# Nanobody edits against a bacterial DUF4160 protein

An aspartate on a loop, directly beside a proline, was the most distinctive residue of this site on a bacterial DUF4160 domain-containing protein, placing a negative charge next to a small nonpolar surface. All structures and outcomes here were computed, and none was measured.

Target sequence: MPTVQQIPGPYRLYFYSFDCTEPPHVHVQRERMVCKFWLDPLMLCDNHGFTPHELRKIRHLIERYNDHIMEAWYEHCGETPDYD

Starting nanobody: QVQLVETGGGLVQPGGSLRLSCTASGFKFRLRNMNWVRQAPGKGLEWLSLIGPRGGRTSYADSVKGRFTISRDNAKNTLYLQMNSLQPDDTAVYFCARGPPVILSGGTLLFSHWGQGTQVTVSS

A model of the two together, with the target as the first chain:
Amino acid sequence: MPTVQQIPGPYRLYFYSFDCTEPPHVHVQRERMVCKFWLDPLMLCDNHGFTPHELRKIRHLIERYNDHIMEAWYEHCGETPDYD
Amino acid sequence: QVQLVETGGGLVQPGGSLRLSCTASGFKFRLRNMNWVRQAPGKGLEWLSLIGPRGGRTSYADSVKGRFTISRDNAKNTLYLQMNSLQPDDTAVYFCARGPPVILSGGTLLFSHWGQGTQVTVSS
């Protein structure tokens, strides 16, 4: 699971190796809490354990670093031929 | 502030051609999937085509495949649609849109950002 580097704060942002057939997204982890956000449009997909307050913080973080995370996605996945 | 501005629409006779342009600003165009969509009078949005960030991946709706060609120039922050063999059913407002298309419940298309659109009219 590649980790997105140089993101400040207590969160690990990462991709699964099989994710490249989906639209660009990122997984976010702190301790036992995990969530998934689509990158563009920026949307929460799944949440396990984060409070709404913390999800808003995570959303702002992803918005701020969206270009960096998107660059990391394409370094990991390339231009995939299918977004189903 | 993200801006997408479409140009190149107009009146064309059946069988004719037009080239649409979309100039992007306020974001890193080279990092984003881009799309053309259209809306005919009294109808919903129809997705037409997608192009990947580097232009290596393209896809088309069956209704325009073989007649329309999507392309991009990342140095000019511009998206293009070459439309050939136009027919009256192609009459619509054409929009460029950023991001992969997201299909909501009920089939509604969602994109992160849209242009204002440019009118294409195919009529004798």
């Amino acid at each position: 699971m590649p980790t997105v580097q140089q993101i400040p704060g207590p969160y690990r942002l990462y991709f699964y190796s099989f994710d490249c057939t989906e639209p660009p997204h990122v997984h976010v982890q702190r301790e036992r809490m995990v969530c998934k956000f689509w990158l563009d449009p920026l949307m929460l997909c799944d949440n396990h354990g984060f409070t709404p307050h913390e999800l808003r913080k995570i959303r702002h973080l992803i918005e701020r670093y969206n270009d960096h995370i998107m660059e990391a996605w394409y370094e990991h996945c390339g231009e995939t031929p299918d977004y189903d | 502030q993200v801006q997408l501005v479409e140009t190149g629409g107009g009146l064309v006779q059946p069988g004719g051609s037009l080239r649409l342009s979309c100039t992007a600003s306020g974001f890193k165009f080279r990092l984003r999937n881009m799309n053309w969509v259209r809306q005919a009078p009294g109808k919903g949005l129809e997705w037409l085509s997608l192009i990947g960030p580097r232009g290596g991946r393209t896809s088309y709706a069956d209704s325009v495949k073989g007649r329309f060609t999507i392309s991009r120039d990342n140095a000019k922050n511009t998206l293009y649609l070459q439309m050939n063999s136009l027919q009256p059913d192609d009459t619509a407002v054409y929009f460029c849109a950023r991001g992969p298309p997201v299909i909501l419940s009920g089939g509604t298309l969602l994109f992160s950002h849209w242009g204002q659109g440019t009118q294409v009219t195919v009529s004798s």

That aspartate, target Asp40, initially met binder Arg32, Arg98 and Ser112. The binder's CDR1 loop also lay against a target helix bearing Asp67 and Glu71, while CDR2 reached the loop around Glu79. Each variant was made from the baseline, the best design up to that point, and compared with it.

1. Binder Leu50 to Met and Pro53 to Trp changed CDR2 residues that rested on target Tyr83 and Tyr74, respectively. Predicted affinity was lower. No reliable pose emerged, so contacts could not explain the loss.

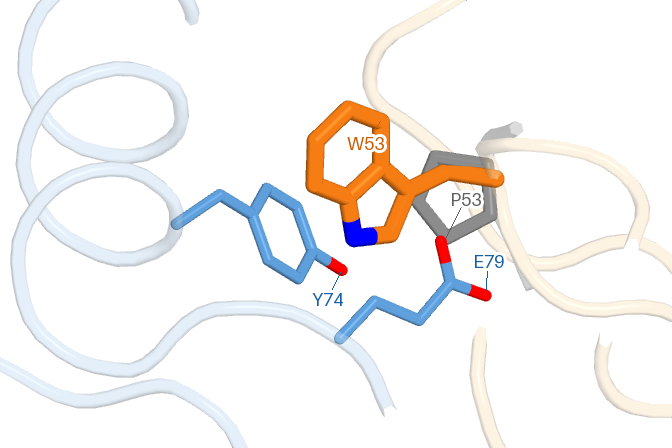
Pro53 to Trp near target Tyr74 and Glu79, with the old side chain gray, the new one orange and target residues blue. Dashes in these pictures mark polar contacts in a single prediction; the text counts only contacts that most of the models share.

2. In CDR3, Gly99 to Tyr and Val102 to Trp replaced residues that grazed target Asp40 and leaned on Pro41, respectively. The pair was predicted to strengthen binding and entered the baseline. In a shifted pose, Tyr99 hydrogen-bonded to Asp40 and covered Pro41, while Trp102 found no steady partner. The added contact may have outweighed the hydrogen bonds lost by binder Asn33 and Ser112.

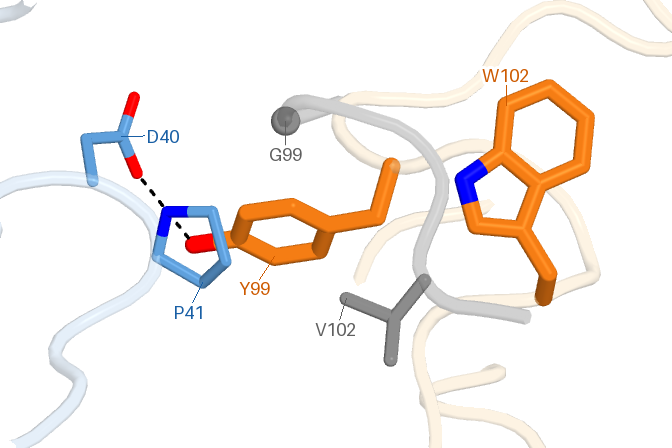
Gly99 to Tyr and Val102 to Trp, with target Asp40 and Pro41.

3. Arg30 to His, Arg32 to Ser and Arg54 to Tyr removed three binder arginines. Arg30 had paired with target Glu71, Arg32 had formed salt bridges with Asp40 and Asp67 plus a hydrogen bond to Asn66, and Arg54 had touched Glu79. Predicted affinity was far lower. The binder could not be placed confidently, plausibly because it had lost so much positive charge facing an acidic surface.

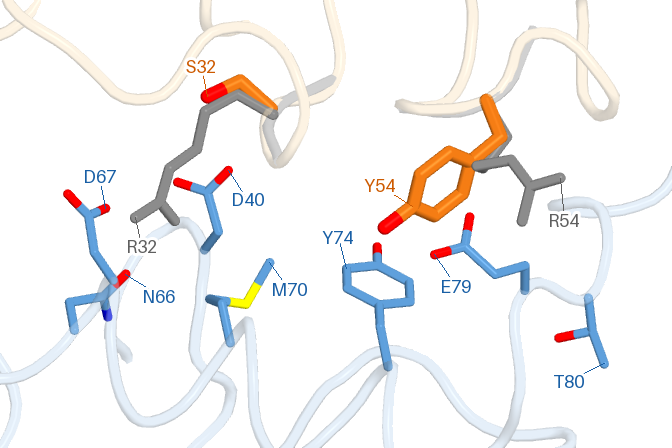
Arg32 to Ser and Arg54 to Tyr, with target Asp40, Asp67 and Glu79.

4. Binder Arg32 to Tyr replaced the link between target Asp40 and Asp67, and Arg54 to Lys altered a contact with Glu79. Together they were predicted to weaken binding greatly, and the pose was uncertain. Since lysine kept its site positive, the neutral tyrosine was the likelier cause.

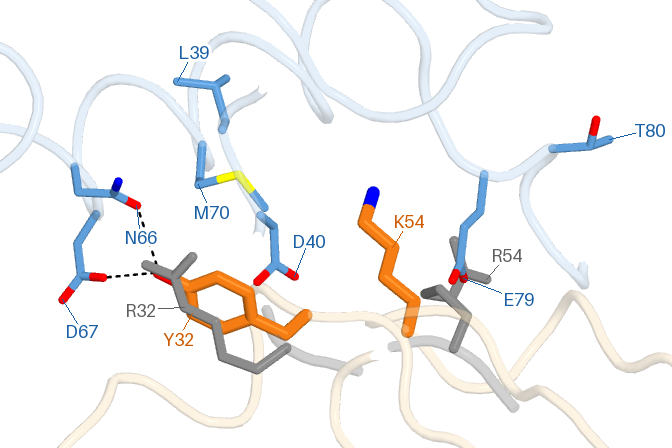
Arg32 to Tyr and Arg54 to Lys, with target Asp40, Asp67 and Glu79.

5. Binder Gly56 to His added bulk where glycine had brushed target Pro81 and Asp82, and Tyr99 to Leu removed the ring on Asp40 and Pro41. Predicted affinity fell sharply. With no dependable pose, crowding in CDR2 and the missing tyrosine hydroxyl both remained possible reasons.

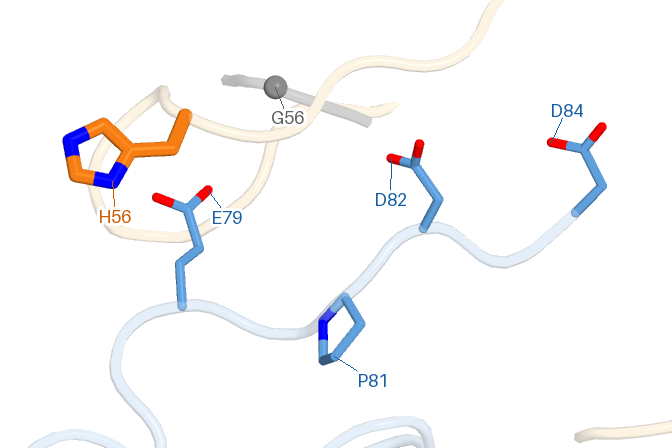
Gly56 to His, with target Glu79, Pro81 and Asp82.

6. Binder Arg32 to His shortened the side chain spanning target Asp40 and Asp67, while Arg57 to Tyr changed one lying against Asp82. Binding was predicted to be much weaker, and no clear pose formed. Histidine, mostly uncharged, probably could not serve both aspartates.

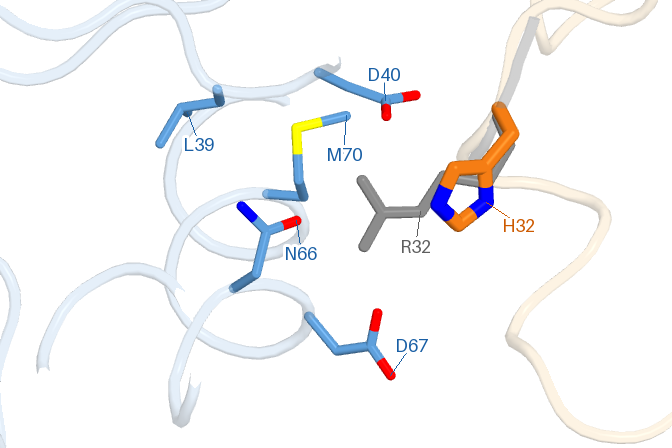
Arg32 to His, with target Asp40, Asn66 and Asp67.

7. Binder Asn33 to Ile and Gly56 to Lys changed residues in faint contact with target Asp40 and with Pro81 and Asp82, respectively; Tyr99 to Gly removed the ring on Asp40 and Pro41. Predicted affinity was higher, and this became the baseline. The pose moved again: Ile33 met target Thr80 and Tyr83, Lys56 lay along Glu79, and binder Pro100 and Trp102 gained packing. Extra nonpolar contact and a complementary charge may have compensated for the tyrosine.

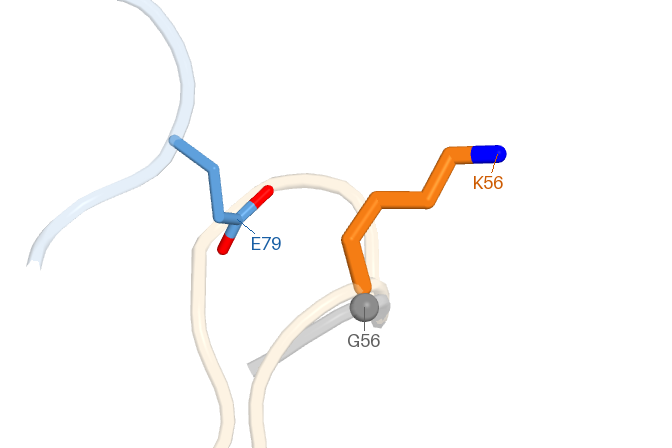
Gly56 to Lys, with target Glu79.

8. Binder Leu31 to Phe, Ile33 to Asn and Trp102 to Leu came together. Leu31 had rested on target Asp67 and Glu71, and Ile33 on Thr80 and Tyr83. Trp102 by now covered target Pro23, Trp38, Pro41 and Met43 and hydrogen-bonded to the Asp40 backbone. The edits were predicted to weaken binding severely. No trustworthy pose remained, perhaps because three packing sites were disturbed at once.

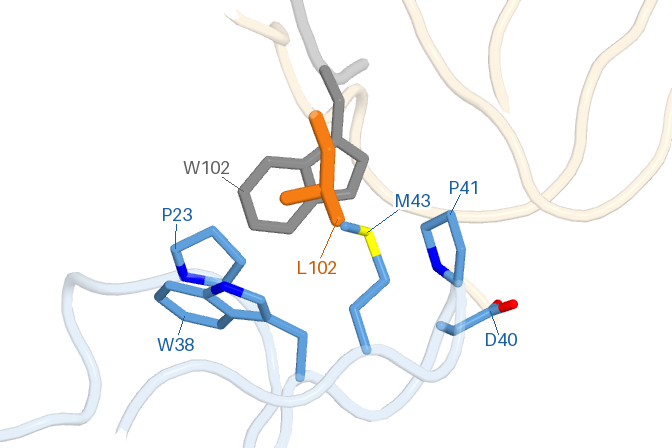
Trp102 to Leu, with target Pro23, Trp38, Pro41 and Met43.

9. Binder Arg57 to Asn altered a contact with target Pro81 and Asp82, and Trp102 to Ile took the indole off the patch around Pro41. Predicted affinity was lower. Asn57 made a backbone hydrogen bond to target Glu79, but Ile102 kept only Pro23 and Pro41, and binder Ile33 left Tyr83. Smaller size at position 102 need not have been the cause, since a positive charge was also lost.

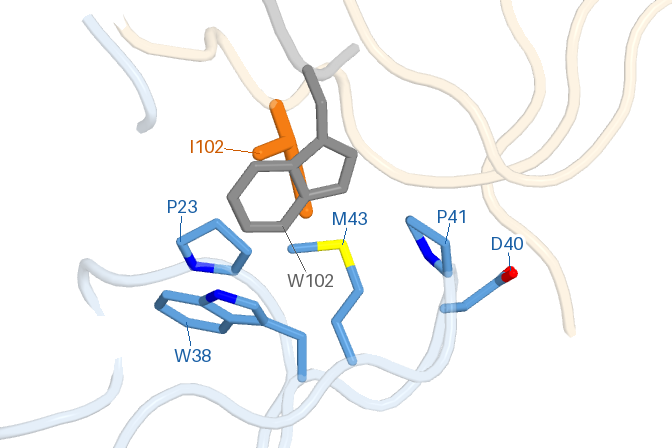
Trp102 to Ile, with target Pro23, Trp38, Pro41 and Met43.

10. Binder Pro100 to Val replaced a residue against target Pro23, Asp40 and Tyr83, while Trp102 to Val trimmed the side chain over the Pro41 patch. This was predicted to strengthen binding, and both edits were carried forward. Val100 kept Pro23 and formed a hydrogen bond with Asp40, backbone to backbone, while Val102 sat on Pro41 and Met43. Unlike proline, valine has a backbone NH to donate, which may explain the gain, though neither edit was tested alone.

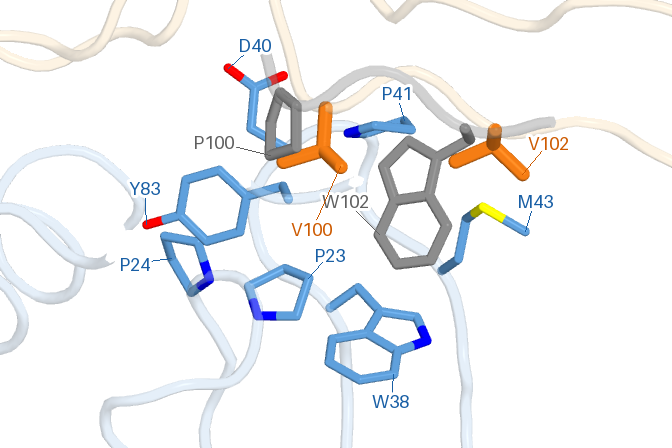
Pro100 to Val and Trp102 to Val, with target Pro23, Asp40, Pro41 and Met43.

11. Binder Lys56 to Tyr and Arg57 to Asn neutralized two residues now on target Glu79, and Ser112 to Leu removed a hydroxyl that was again bonded to Asp40. Predicted affinity was much lower. The backbone bonds to Glu79 survived, but Leu112 only touched Pro41, suggesting that the charges, the hydroxyl or both had mattered.

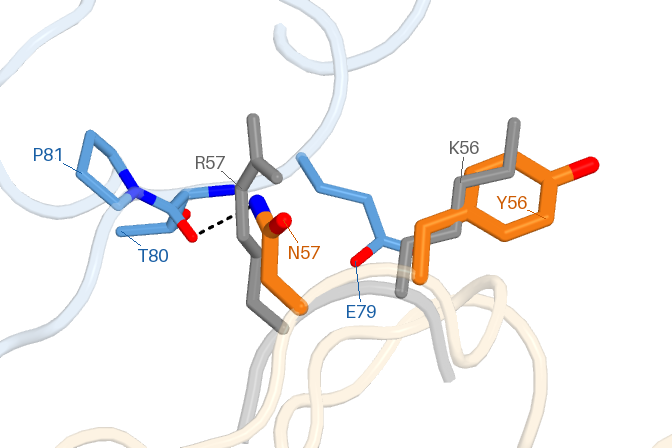
Lys56 to Tyr and Arg57 to Asn, with target Glu79, Thr80 and Pro81.

12. In CDR1, Lys28 to His and Leu31 to Met changed two neighbours of target Asp67, the leucine also touching Glu71. A large loss of affinity was predicted. Met31 kept both contacts, but His28 scarcely reached Asp67, binder Arg30 lost its salt bridge to Glu71, and binder Arg57 left Glu79. The local change seemed to unsettle CDR2 as well.

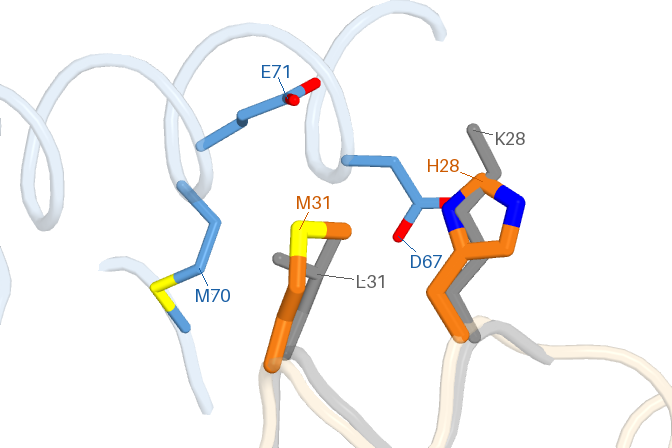
Lys28 to His and Leu31 to Met, with target Asp67, Met70 and Glu71.

13. Binder Arg32 to Tyr replaced the partner of target Asp40, Asn66 and Asp67, alongside Ile33 to Asn, at a position now only skimming Pro24 and Tyr74. Predicted affinity dropped steeply. Tyr32 lay against Asp40 and Met70 and hydrogen-bonded to Asp67, apparently a poor exchange for two salt bridges. Two CDR2 backbone bonds to Glu79 also disappeared.

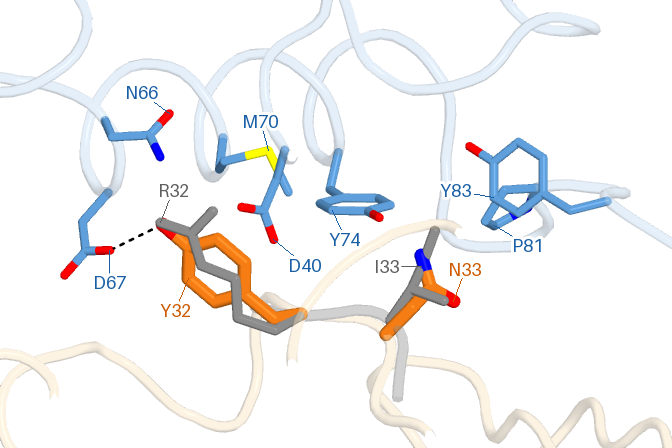
Arg32 to Tyr and Ile33 to Asn, with target Asp40, Asp67, Met70 and Tyr83.

14. Binder Arg32 to Tyr again removed the bridge between the target aspartates, now with Gly52 to Glu and Lys56 to Gly. Gly52 had barely reached target Glu79, whereas Lys56 had lain against it and bonded through the backbone. The combination was predicted to weaken binding greatly. Tyr32 hydrogen-bonded to target Asn66 and Asp67, while Glu52 put a negative charge beside Glu79. All three edits probably worsened the charge match.

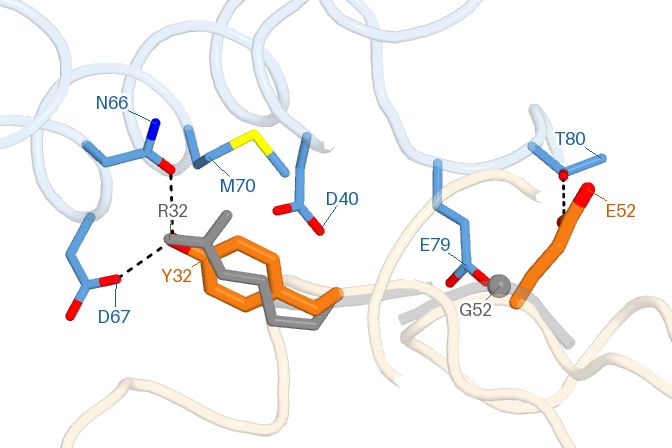
Arg32 to Tyr and Gly52 to Glu, with target Asp40, Asn66, Asp67 and Glu79.

15. Ile33 to Leu, Val100 to Ile and Val102 to Ala reshaped three nonpolar binder residues. Ile33 had grazed target Pro24 and Tyr74, Val100 had held Pro23 and the Asp40 backbone, and Val102 had covered Pro41 and Met43. Predicted affinity was far lower. Leu33 and Ile100 both gained packing on target Tyr83, but Ala102 made no lasting contact, so uncovering Pro41 and Met43 was the likeliest cost.

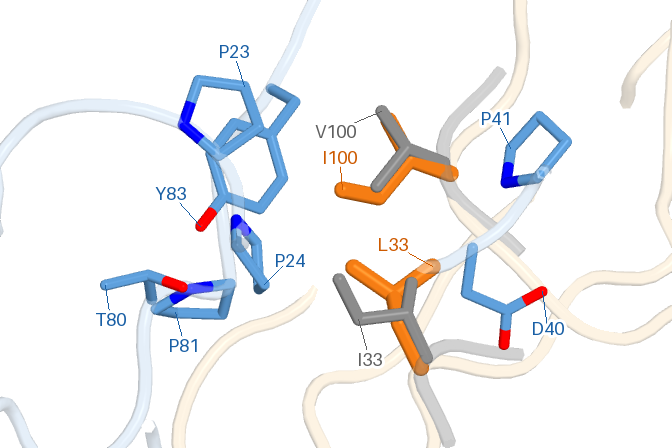
Val100 to Ile and Ile33 to Leu, with target Pro23, Pro24 and Tyr83.

16. Binder Arg30 to Tyr and Arg32 to Lys replaced the salt-bridge partners of target Glu71 and of Asp40 and Asp67, while Arg54 to Lys changed a residue with a backbone bond to Glu79. Binding was predicted to weaken markedly. Lys54 kept that bond, but Tyr30 offered Glu71 only a hydrogen bond, and Lys32 held Asp67 alone. Lysine's single amine apparently could not engage several partners as arginine's broad guanidinium group had.

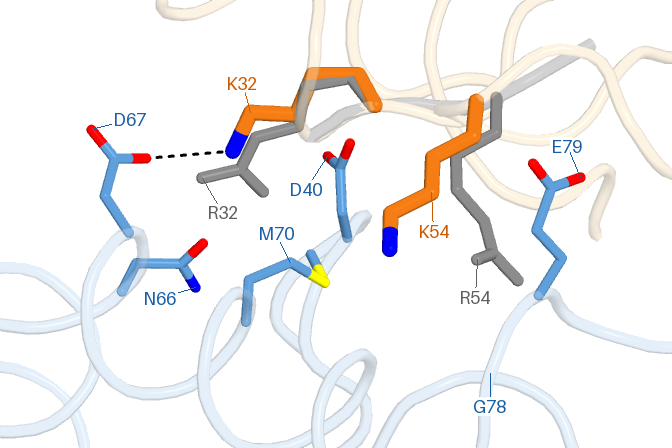
Arg32 to Lys and Arg54 to Lys, with target Asp40, Asp67 and Glu79.

The best design overall was variant 10: QVQLVETGGGLVQPGGSLRLSCTASGFKFRLRIMNWVRQAPGKGLEWLSLIGPRGKRTSYADSVKGRFTISRDNAKNTLYLQMNSLQPDDTAVYFCARGVPVILSGGTLLFSHWGQGTQVTVSS

It differed from the start by Asn33 to Ile, Gly56 to Lys and Pro100 to Val, positions 99 and 102 having reverted. Its predicted affinity was far higher than the starting nanobody's, and its interface was modelled with moderate confidence.

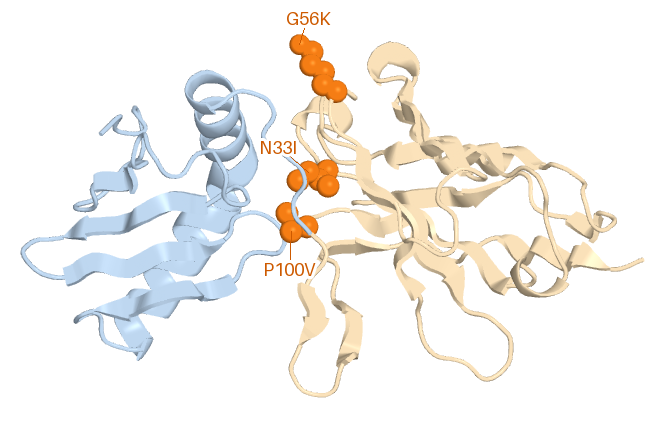
The final complex, with the target pale blue, the binder pale orange and side chains differing from the start as orange spheres.

For this target, the predictions favored a positively charged binding face. That meant arginine at binder position 32 to span target Asp40 and Asp67, supported by binder Arg30 on Glu71, Lys28 and Leu31 along the helix, and Arg98 and Ser112 on Asp40. In CDR2 they favored basic residues at 54, 56 and 57, with backbone hydrogen bonds to target Glu79. In CDR3, valine suited position 100, pairing with the target's Asp40 backbone, and position 102, covering Pro41 and Met43. Although edits were only tested in groups, the predictions argued against replacing Arg32, even with lysine, stripping positive charge from CDR1 or CDR2, placing an acid beside target Glu79, or shrinking binder position 102 to alanine.